# A helical minibinder against a halobacterial Knr4/Smi1-like protein

The target was a Knr4/Smi1-like domain-containing protein from Halobacteria: MITEMRDTGPPVTEEELESLETALGGELPEAYREFLREYNGGKPREASFEFADPLDGRSGASVNDFLGIRDDSRDIEACYDVVEHWIPDGLCPIAEGSGGDLVLLSIREDSEGEVFYIDHELPGERPFDGSAGDYPENTTRLAESFDDFLALLYDIDAPR

The starting design was a 91-residue minibinder: SRRRRRLRRMKAFIKRLLEEFKEEIREYRRRYRRRLSEEDLEILEIMIEILELLLEYLDENPDDDIDEDQYREIYWIAQFLYRIYQAIKRR

This is the structural model for those sequences.
């Protein structure tokens, strides 16, 4: 759970949220819209999370930055415009990890609100066409909802 | 214009990604210099040089002279380099 966020963006307007949804081609889950209203991106203090690894059962990663609706290097739409051919259809980048890793939020009807992680290794082909409902092997579901994803976050440097 | 603003933000995103990759690879090479093979040290240095050339290309061109497809190609190159770097780390 996030207790502190640095480098947050300016307040978002409802027009900006609607404009983003139009650009993405889908509606954002309400929990994520509220998160954008509260922070509009930033660097969380609780940045670390773990997920299932097929070989070892657990792997770790971090959120370096949440994206926002911003006139800077952390804009959701700009990130989407850069990466859209490399990610599954209907997923929206919401955060970045190290090495260009992405945290993605589904705006697809069949998985609305689910959160995925795609690591820096590409699926081996360019561009990703997204024609099947199958996800590439470098894509892992982290959570069933945005709030569940936030609940995964912890401060790796916190005292025990 | 909307397109010009979009291209400016795409450029900003790409520049940040390239800077972060370059710095990470440079720090890794510095930290593990004595444990890495000479071949791996040279590969990492070449990757840093490529990232620097990409950053110079972005700096030498006004924001709206580079189109969307060029930013996507630079993104692909950066991701490809980072994949190689990660393979070296796993050795």

The site combined an acidic target loop around D71 and D75, a helical stretch bearing C79, V82 and W86, the strand residue E96, and loops at G99–G100 and H120–E121. The binder faced it with helices 1 and 3. All structures and outcomes here came from computation, and none was checked by experiment.

## 1. M10F/R16M/R72H/R83F

In helix 1, M10 lay against target A78, D81 and V82, while R16 hydrogen-bonded to target S73 and paired with E96. In helix 3, R72 paired with target E84, and R83 touched E121.

The verdict against the starting design: probably a much worse binder. No reliable pose emerged. Removing three arginines facing an acidic surface may have been costly, but no single swap could be blamed.

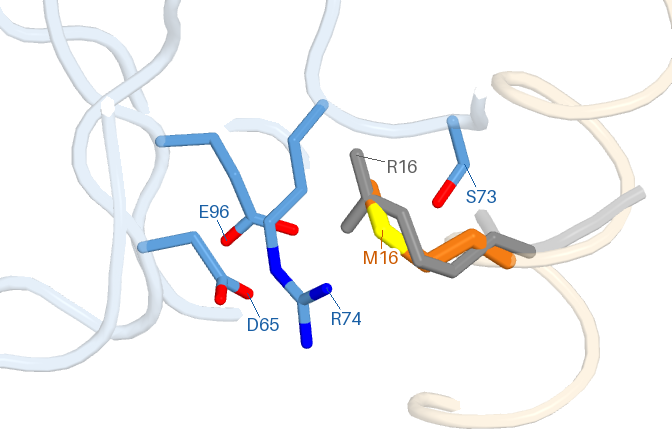
R16M near target D65, S73, R74 and E96, with the old side chain gray, the new one orange and target residues blue. These views use one predicted model apiece and draw its polar contacts as dashes; the description keeps to bonds found in a majority of the models.

## 2. R9Y/M10K/Y82F

Binder R9 formed salt bridges with target D71 and D75, M10 covered target A78 and V82, and Y82 rested on target G99 and H120.

This mutant was predicted to be far less able to bind, and could not be placed with confidence. Putting lysine's charge against a nonpolar patch was one plausible cause.

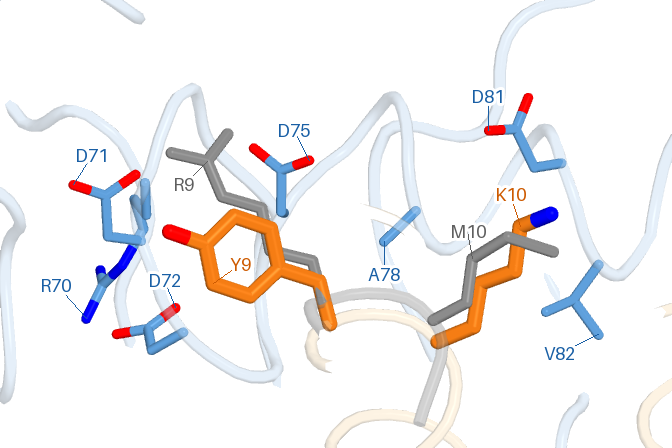
R9Y/M10K near target D71, D75, A78, D81 and V82.

## 3. E24M/E73V/R90K

Binder E24 grazed target G99, binder E73 had no stable partner, and R90 paired with target E121.

With these swaps, computed affinity fell sharply. The binder shifted, none of the new residues held a contact, and its F21 left target G99. Lysine kept the charge but lost the salt bridge, whether as cause or consequence of the movement.

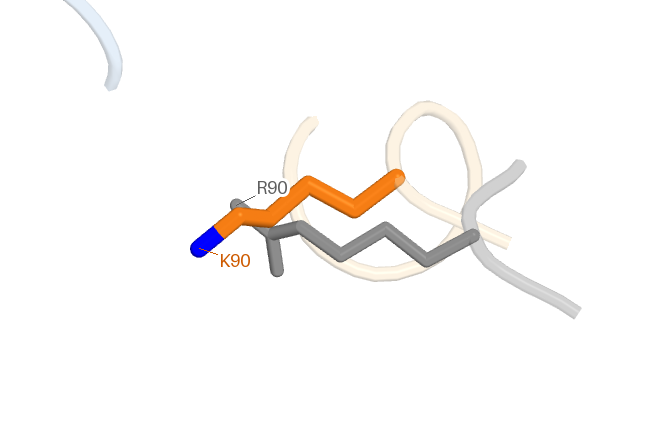
R90K, with the old binder laid onto the new pose and no target residue near enough to draw.

## 4. A12P/F13L/I14A

These helix 1 neighbors touched target S73 (A12), C79 and V82 (F13), and V82 again (I14).

The prediction: a much worse binder. The pose was uncertain. Proline lacks the backbone NH that a helix needs, and the smaller side chains probably covered target V82 less well.

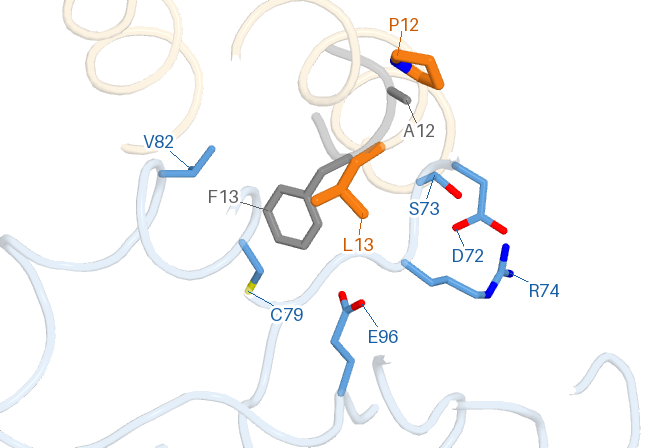
F13L/A12P laid onto the earlier pose, near target S73, C79 and V82.

## 5. R9K/A12M/E73P

Binder R9 bridged target D71 and D75, A12 touched target S73, and binder E73 made no lasting contact.

The variant was expected to bind less well. K9 kept the salt bridge to target D75 and hydrogen-bonded to the R70 backbone, while M12 reached target D72. However, binder F21 lost target G99, and binder R72 lost V82. Proline may have distorted helix 3 beside R72.

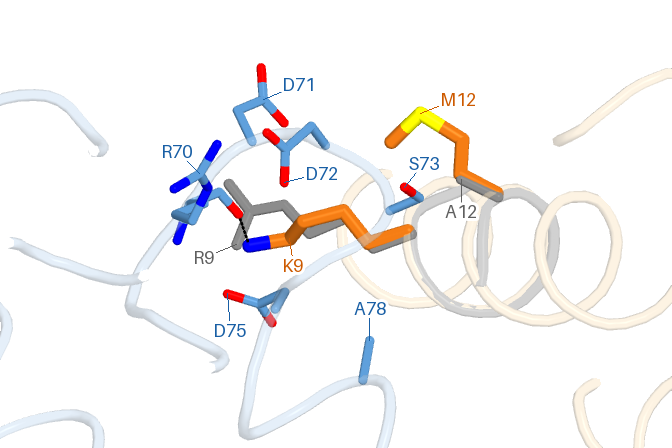
R9K/A12M near target R70, D71, D72, S73 and D75.

## 6. E24V/Y75L/Q79D/Y82F

Binder Y75 packed against target V82, V83 and W86, and Y82 against target G99 and H120. Binder E24 and Q79 only brushed the target's glycine loop, Q79 also skimming H120 and L122.

Modelled affinity dropped steeply, and no dependable pose remained. Losing the ring at binder position 75, or pushing a carboxylate against the target at binder position 79, could have contributed.

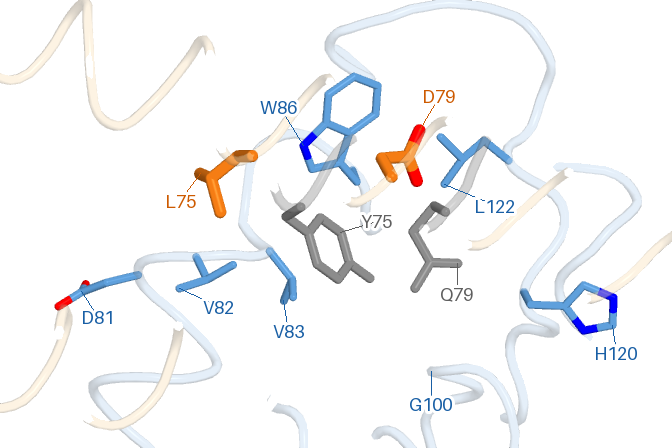
Q79D/Y75L laid onto the earlier pose, near target V82, V83, W86, G100 and H120.

## 7. R9T/W76D/R83H/R90N

Binder R9 paired with target D71 and D75, W76 lay on target W86 and L122, and both R83 and R90 met target E121.

The computed result: probably a neutral change, so the starting design stayed. T9 still touched both aspartates, D76 hydrogen-bonded to target H85 and W86, H83 moved to target L122 and P123, and N90 went unpartnered. The lost salt bridges were apparently dispensable, or offset by the new contacts.

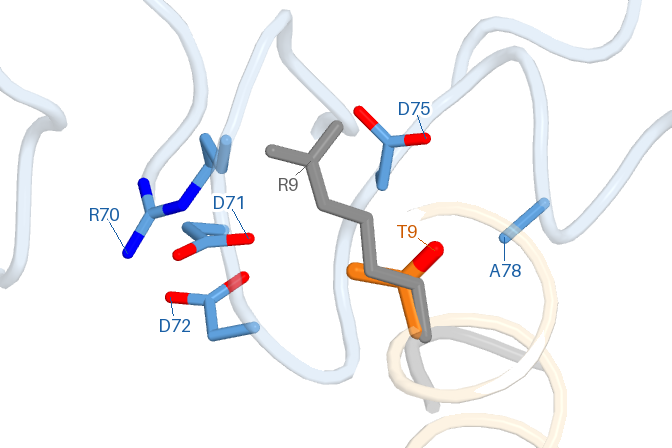
R9T near target D71, D72 and D75.

## 8. R9D/F13I/R16Q/E24Y

Along helix 1, R9 paired with target D71 and D75, F13 covered C79 and V82, R16 held S73 and E96, and E24 skimmed G99.

This mutant was predicted to bind far more weakly, with no trustworthy pose. Aspartate at binder position 9 probably repelled the acidic loop, and glutamine could not replace R16's salt bridge.

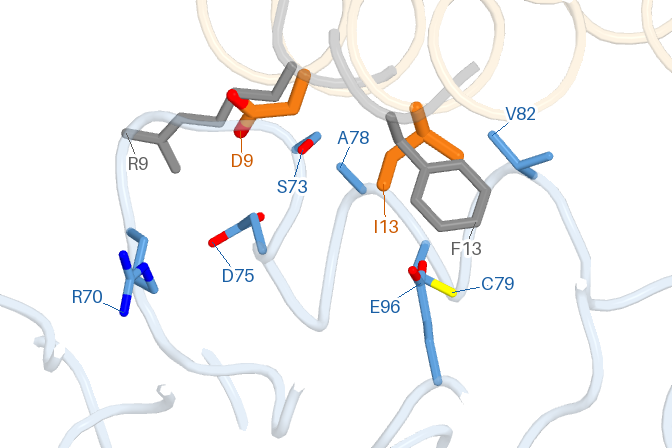
R9D/F13I near target D75, C79, V82 and E96.

## 9. F13Y/D63S/Y82Q

Binder F13 sat on target C79 and V82, and Y82 on target G99 and H120. D63, in a binder loop, had no steady partner.

Predicted affinity held about level, and the swaps were not kept. Y13 preserved the ring's packing and added a hydrogen bond to target E96. Q82 touched only target G99, which binder F21 released, so gains and losses may have cancelled.

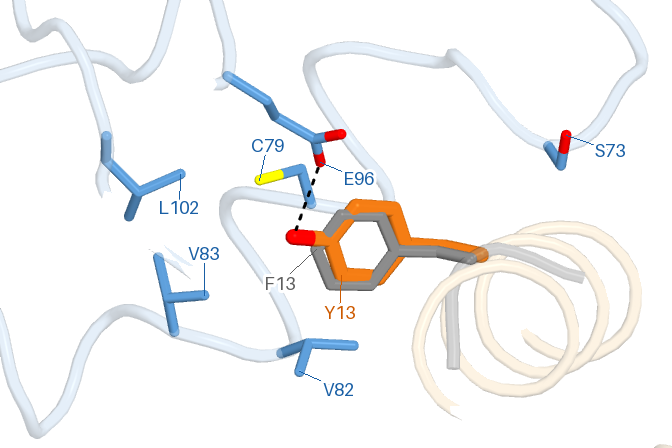
F13Y near target C79, V82 and E96.

## 10. R9E/A12I/F13L/R83H

Binder R9 engaged target D71 and D75, A12 met S73, F13 met C79 and V82, and R83 met E121.

The forecast: a much worse binder. No convincing pose was found. As with R9D, an acid facing the target's aspartates was a likely culprit, though it was never tested alone.

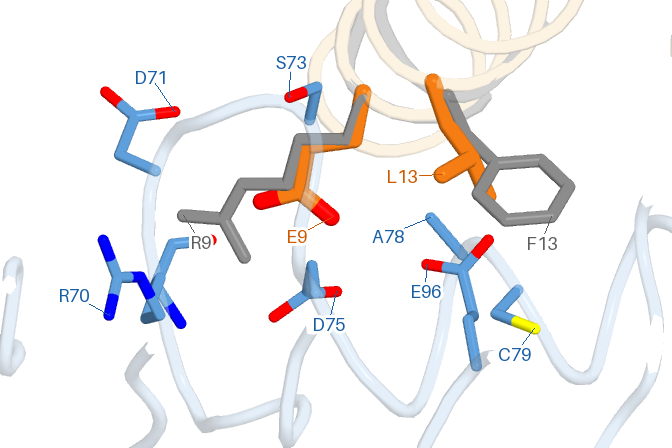
R9E/F13L laid onto the earlier pose, near target D71, D75 and C79.

## 11. F13N/L17I/W76Y

Binder F13 packed on target C79 and V82, L17 barely reached target G100, and W76 contacted target W86 and L122.

The variant was expected to bind about as well as the running best, which stayed. N13 hydrogen-bonded to target E96 and the S73 backbone, I17 settled on E96, G99 and G100, and Y76 moved to P123. These contacts perhaps compensated for the missing phenyl ring.

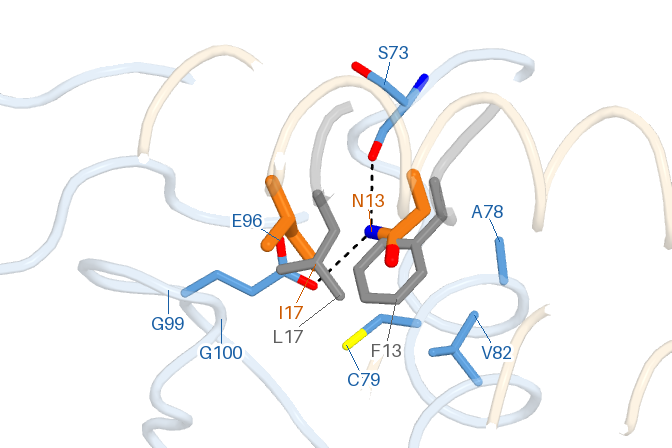
F13N/L17I near target S73, C79, E96, G99 and G100.

## 12. R9M/F13L/F21L/R72H

Binder R9 bridged target D71 and D75, F13 covered C79 and V82, and F21 lay over G99 and G100. Binder R72 paired with target E84 and bonded to the D81 backbone.

Computed affinity was essentially unchanged, and nothing was carried forward. M9 and L13 kept the packing, H72 kept the backbone bond, and L21 lost contact. Binder R5 paired with target D71, perhaps standing in for R9. F13L and R72H were thus tolerable here, suggesting that their earlier outcomes depended on the accompanying swaps.

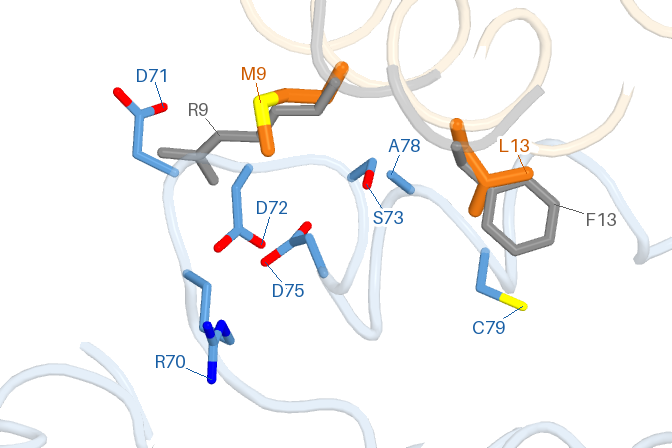
R9M/F13L near target D71, D72, D75 and C79.

## 13. R9K/F13Y/Q79M

Binder R9 paired with target D71 and D75, and F13 rested on target C79 and V82. Binder Q79 lay loosely between the target's G100 and H120 loops.

The prediction: a better binder, and the new running best. K9 bonded to target D75 and the R70 backbone, while binder R5 took D71. Y13 again bonded to target E96, and M79 packed against target G100, H120 and P123. Methionine's flexible, nonpolar chain plausibly filled that gap better. R9K and F13Y had each appeared without a net gain, pointing to Q79M or the combination.

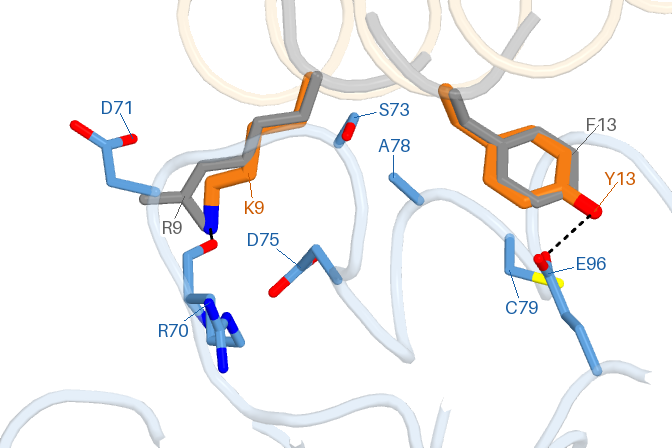
R9K/F13Y near target R70, D75, C79 and E96.

## 14. R6Y/K9R/R90N

In the new running best, R6 touched target D81, K9 held target D75 and the R70 backbone, and R90 had no steady contact.

This mutant was predicted to be far less able to bind. Y6 merely grazed target E77, and N90 touched nothing consistently. R9 regained its salt bridges, but binder R5 lost target D71 and M79 lost G100. Since R9 and N90 had been tolerated before, suspicion fell on removing R6 from beside the acidic D81.

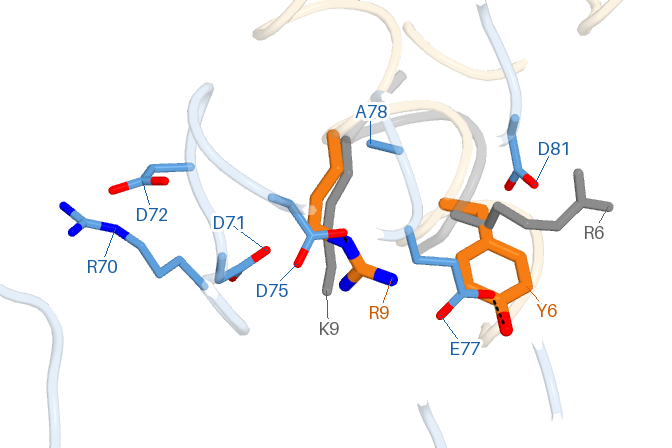
K9R/R6Y near target D71, D75, E77 and D81.

## 15. R5K/K9H/Y75F

Binder R5 and K9 paired with target D71 and D75 respectively, while Y75 covered target V82, V83 and W86.

With these swaps, modelled affinity fell. F75 kept the tyrosine's packing, but K5 lost contact, and H9 hydrogen-bonded to target D71 while abandoning D75. Weaker charge pairing with the acidic loop seemed the likelier cause.

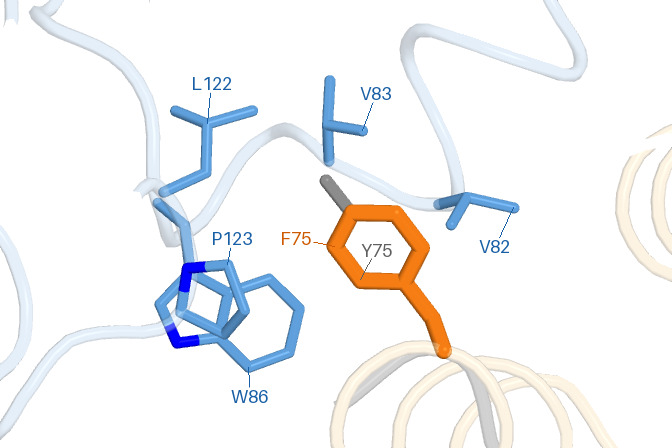
Y75F near target V82, V83 and W86.

## 16. A12L/A78K/Y82Q/Q86D

Binder A12 touched target S73, and the binder's own A78 had no stable partner. Y82 lay on target G99 and H120, and Q86 on H120.

The computed verdict: a better binder, which became the running best. L12 extended to target D72, K78 brushed G99 and G100, and Q82 retained G99 and H120. D86 hydrogen-bonded to target H120 despite the like charge of nearby E121, and binder E20 paired with target R74. The added packing and polar bonds may have outweighed contacts lost by binder M10, F21 and R83, but no swap was isolated.

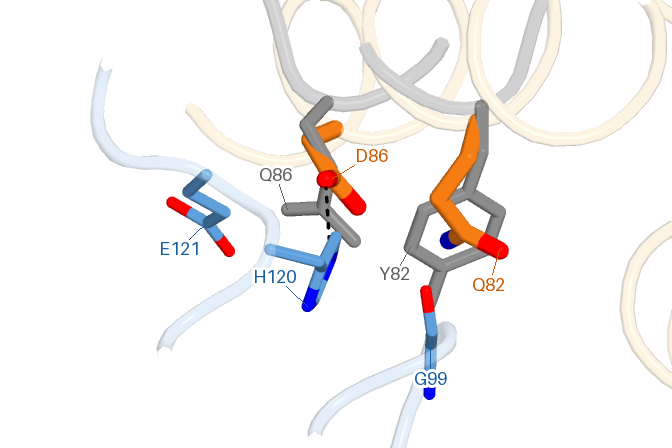
Y82Q/Q86D near target G99, H120 and E121.

## 17. R5F/M10Q/R16Q/E20A

Binder R5 now barely reached target D71. M10 packed on target D81 and V82, R16 held target S73 and E96, and E20 paired with target R74.

The variant was expected to bind much more weakly and was set aside. The pose moved, none of the new side chains made a steady contact, and binder R6 left target D81. Stripping both packing and charge pairs probably unseated helix 1.

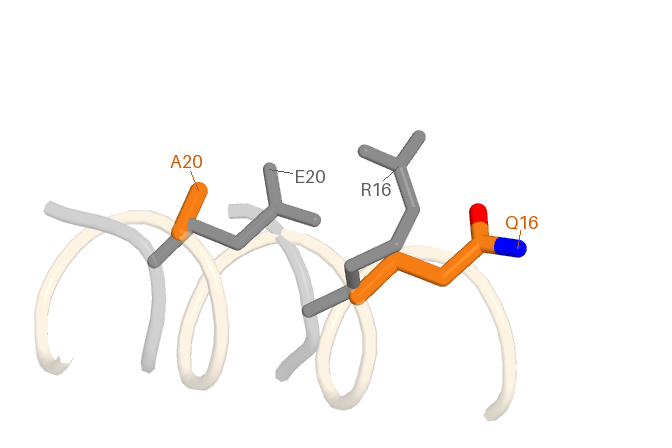
R16Q/E20A, with the old binder laid onto the new pose and no target residue near enough to draw.

## What the target favored

The best design was mutant 16, carrying R9K/A12L/F13Y/A78K/Q79M/Y82Q/Q86D. Its interface was modelled with confidence, and it was predicted to bind better than the start.

Its sequence: SRRRRRLRKMKLYIKRLLEEFKEEIREYRRRYRRRLSEEDLEILEIMIEILELLLEYLDENPDDDIDEDQYREIYWIKMFLQRIYDAIKRR

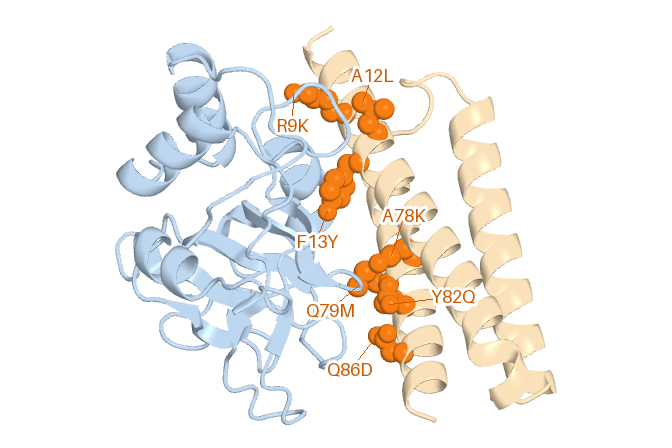
The final complex, with the target pale blue, the binder pale orange and side chains changed from the start as orange spheres.

The predictions favored nonpolar cover for target V82, supplied by binder M10, Y13, I14 and Y75, with basic side chains around it: R6 at target D81, K9 at D75, and R16 at S73 and E96. Every mutant replacing M10 or R16 fared far worse, although always alongside other swaps. Binder position 9 tolerated neutral threonine or methionine, and position 13 accepted several side chains, with tyrosine offering both packing and a bond to target E96.

At the target's G99–G100 and H120 loops, the favored design placed methionine at binder position 79 and polar glutamine and aspartate at 82 and 86. Binder F21, W76, R83 and R90 appeared more replaceable. With the caveat that swaps always came in groups, the predictions argued against acids at binder positions 9 and 79, prolines in the contacting helices, and giving up R6 or the aromatic ring at 75.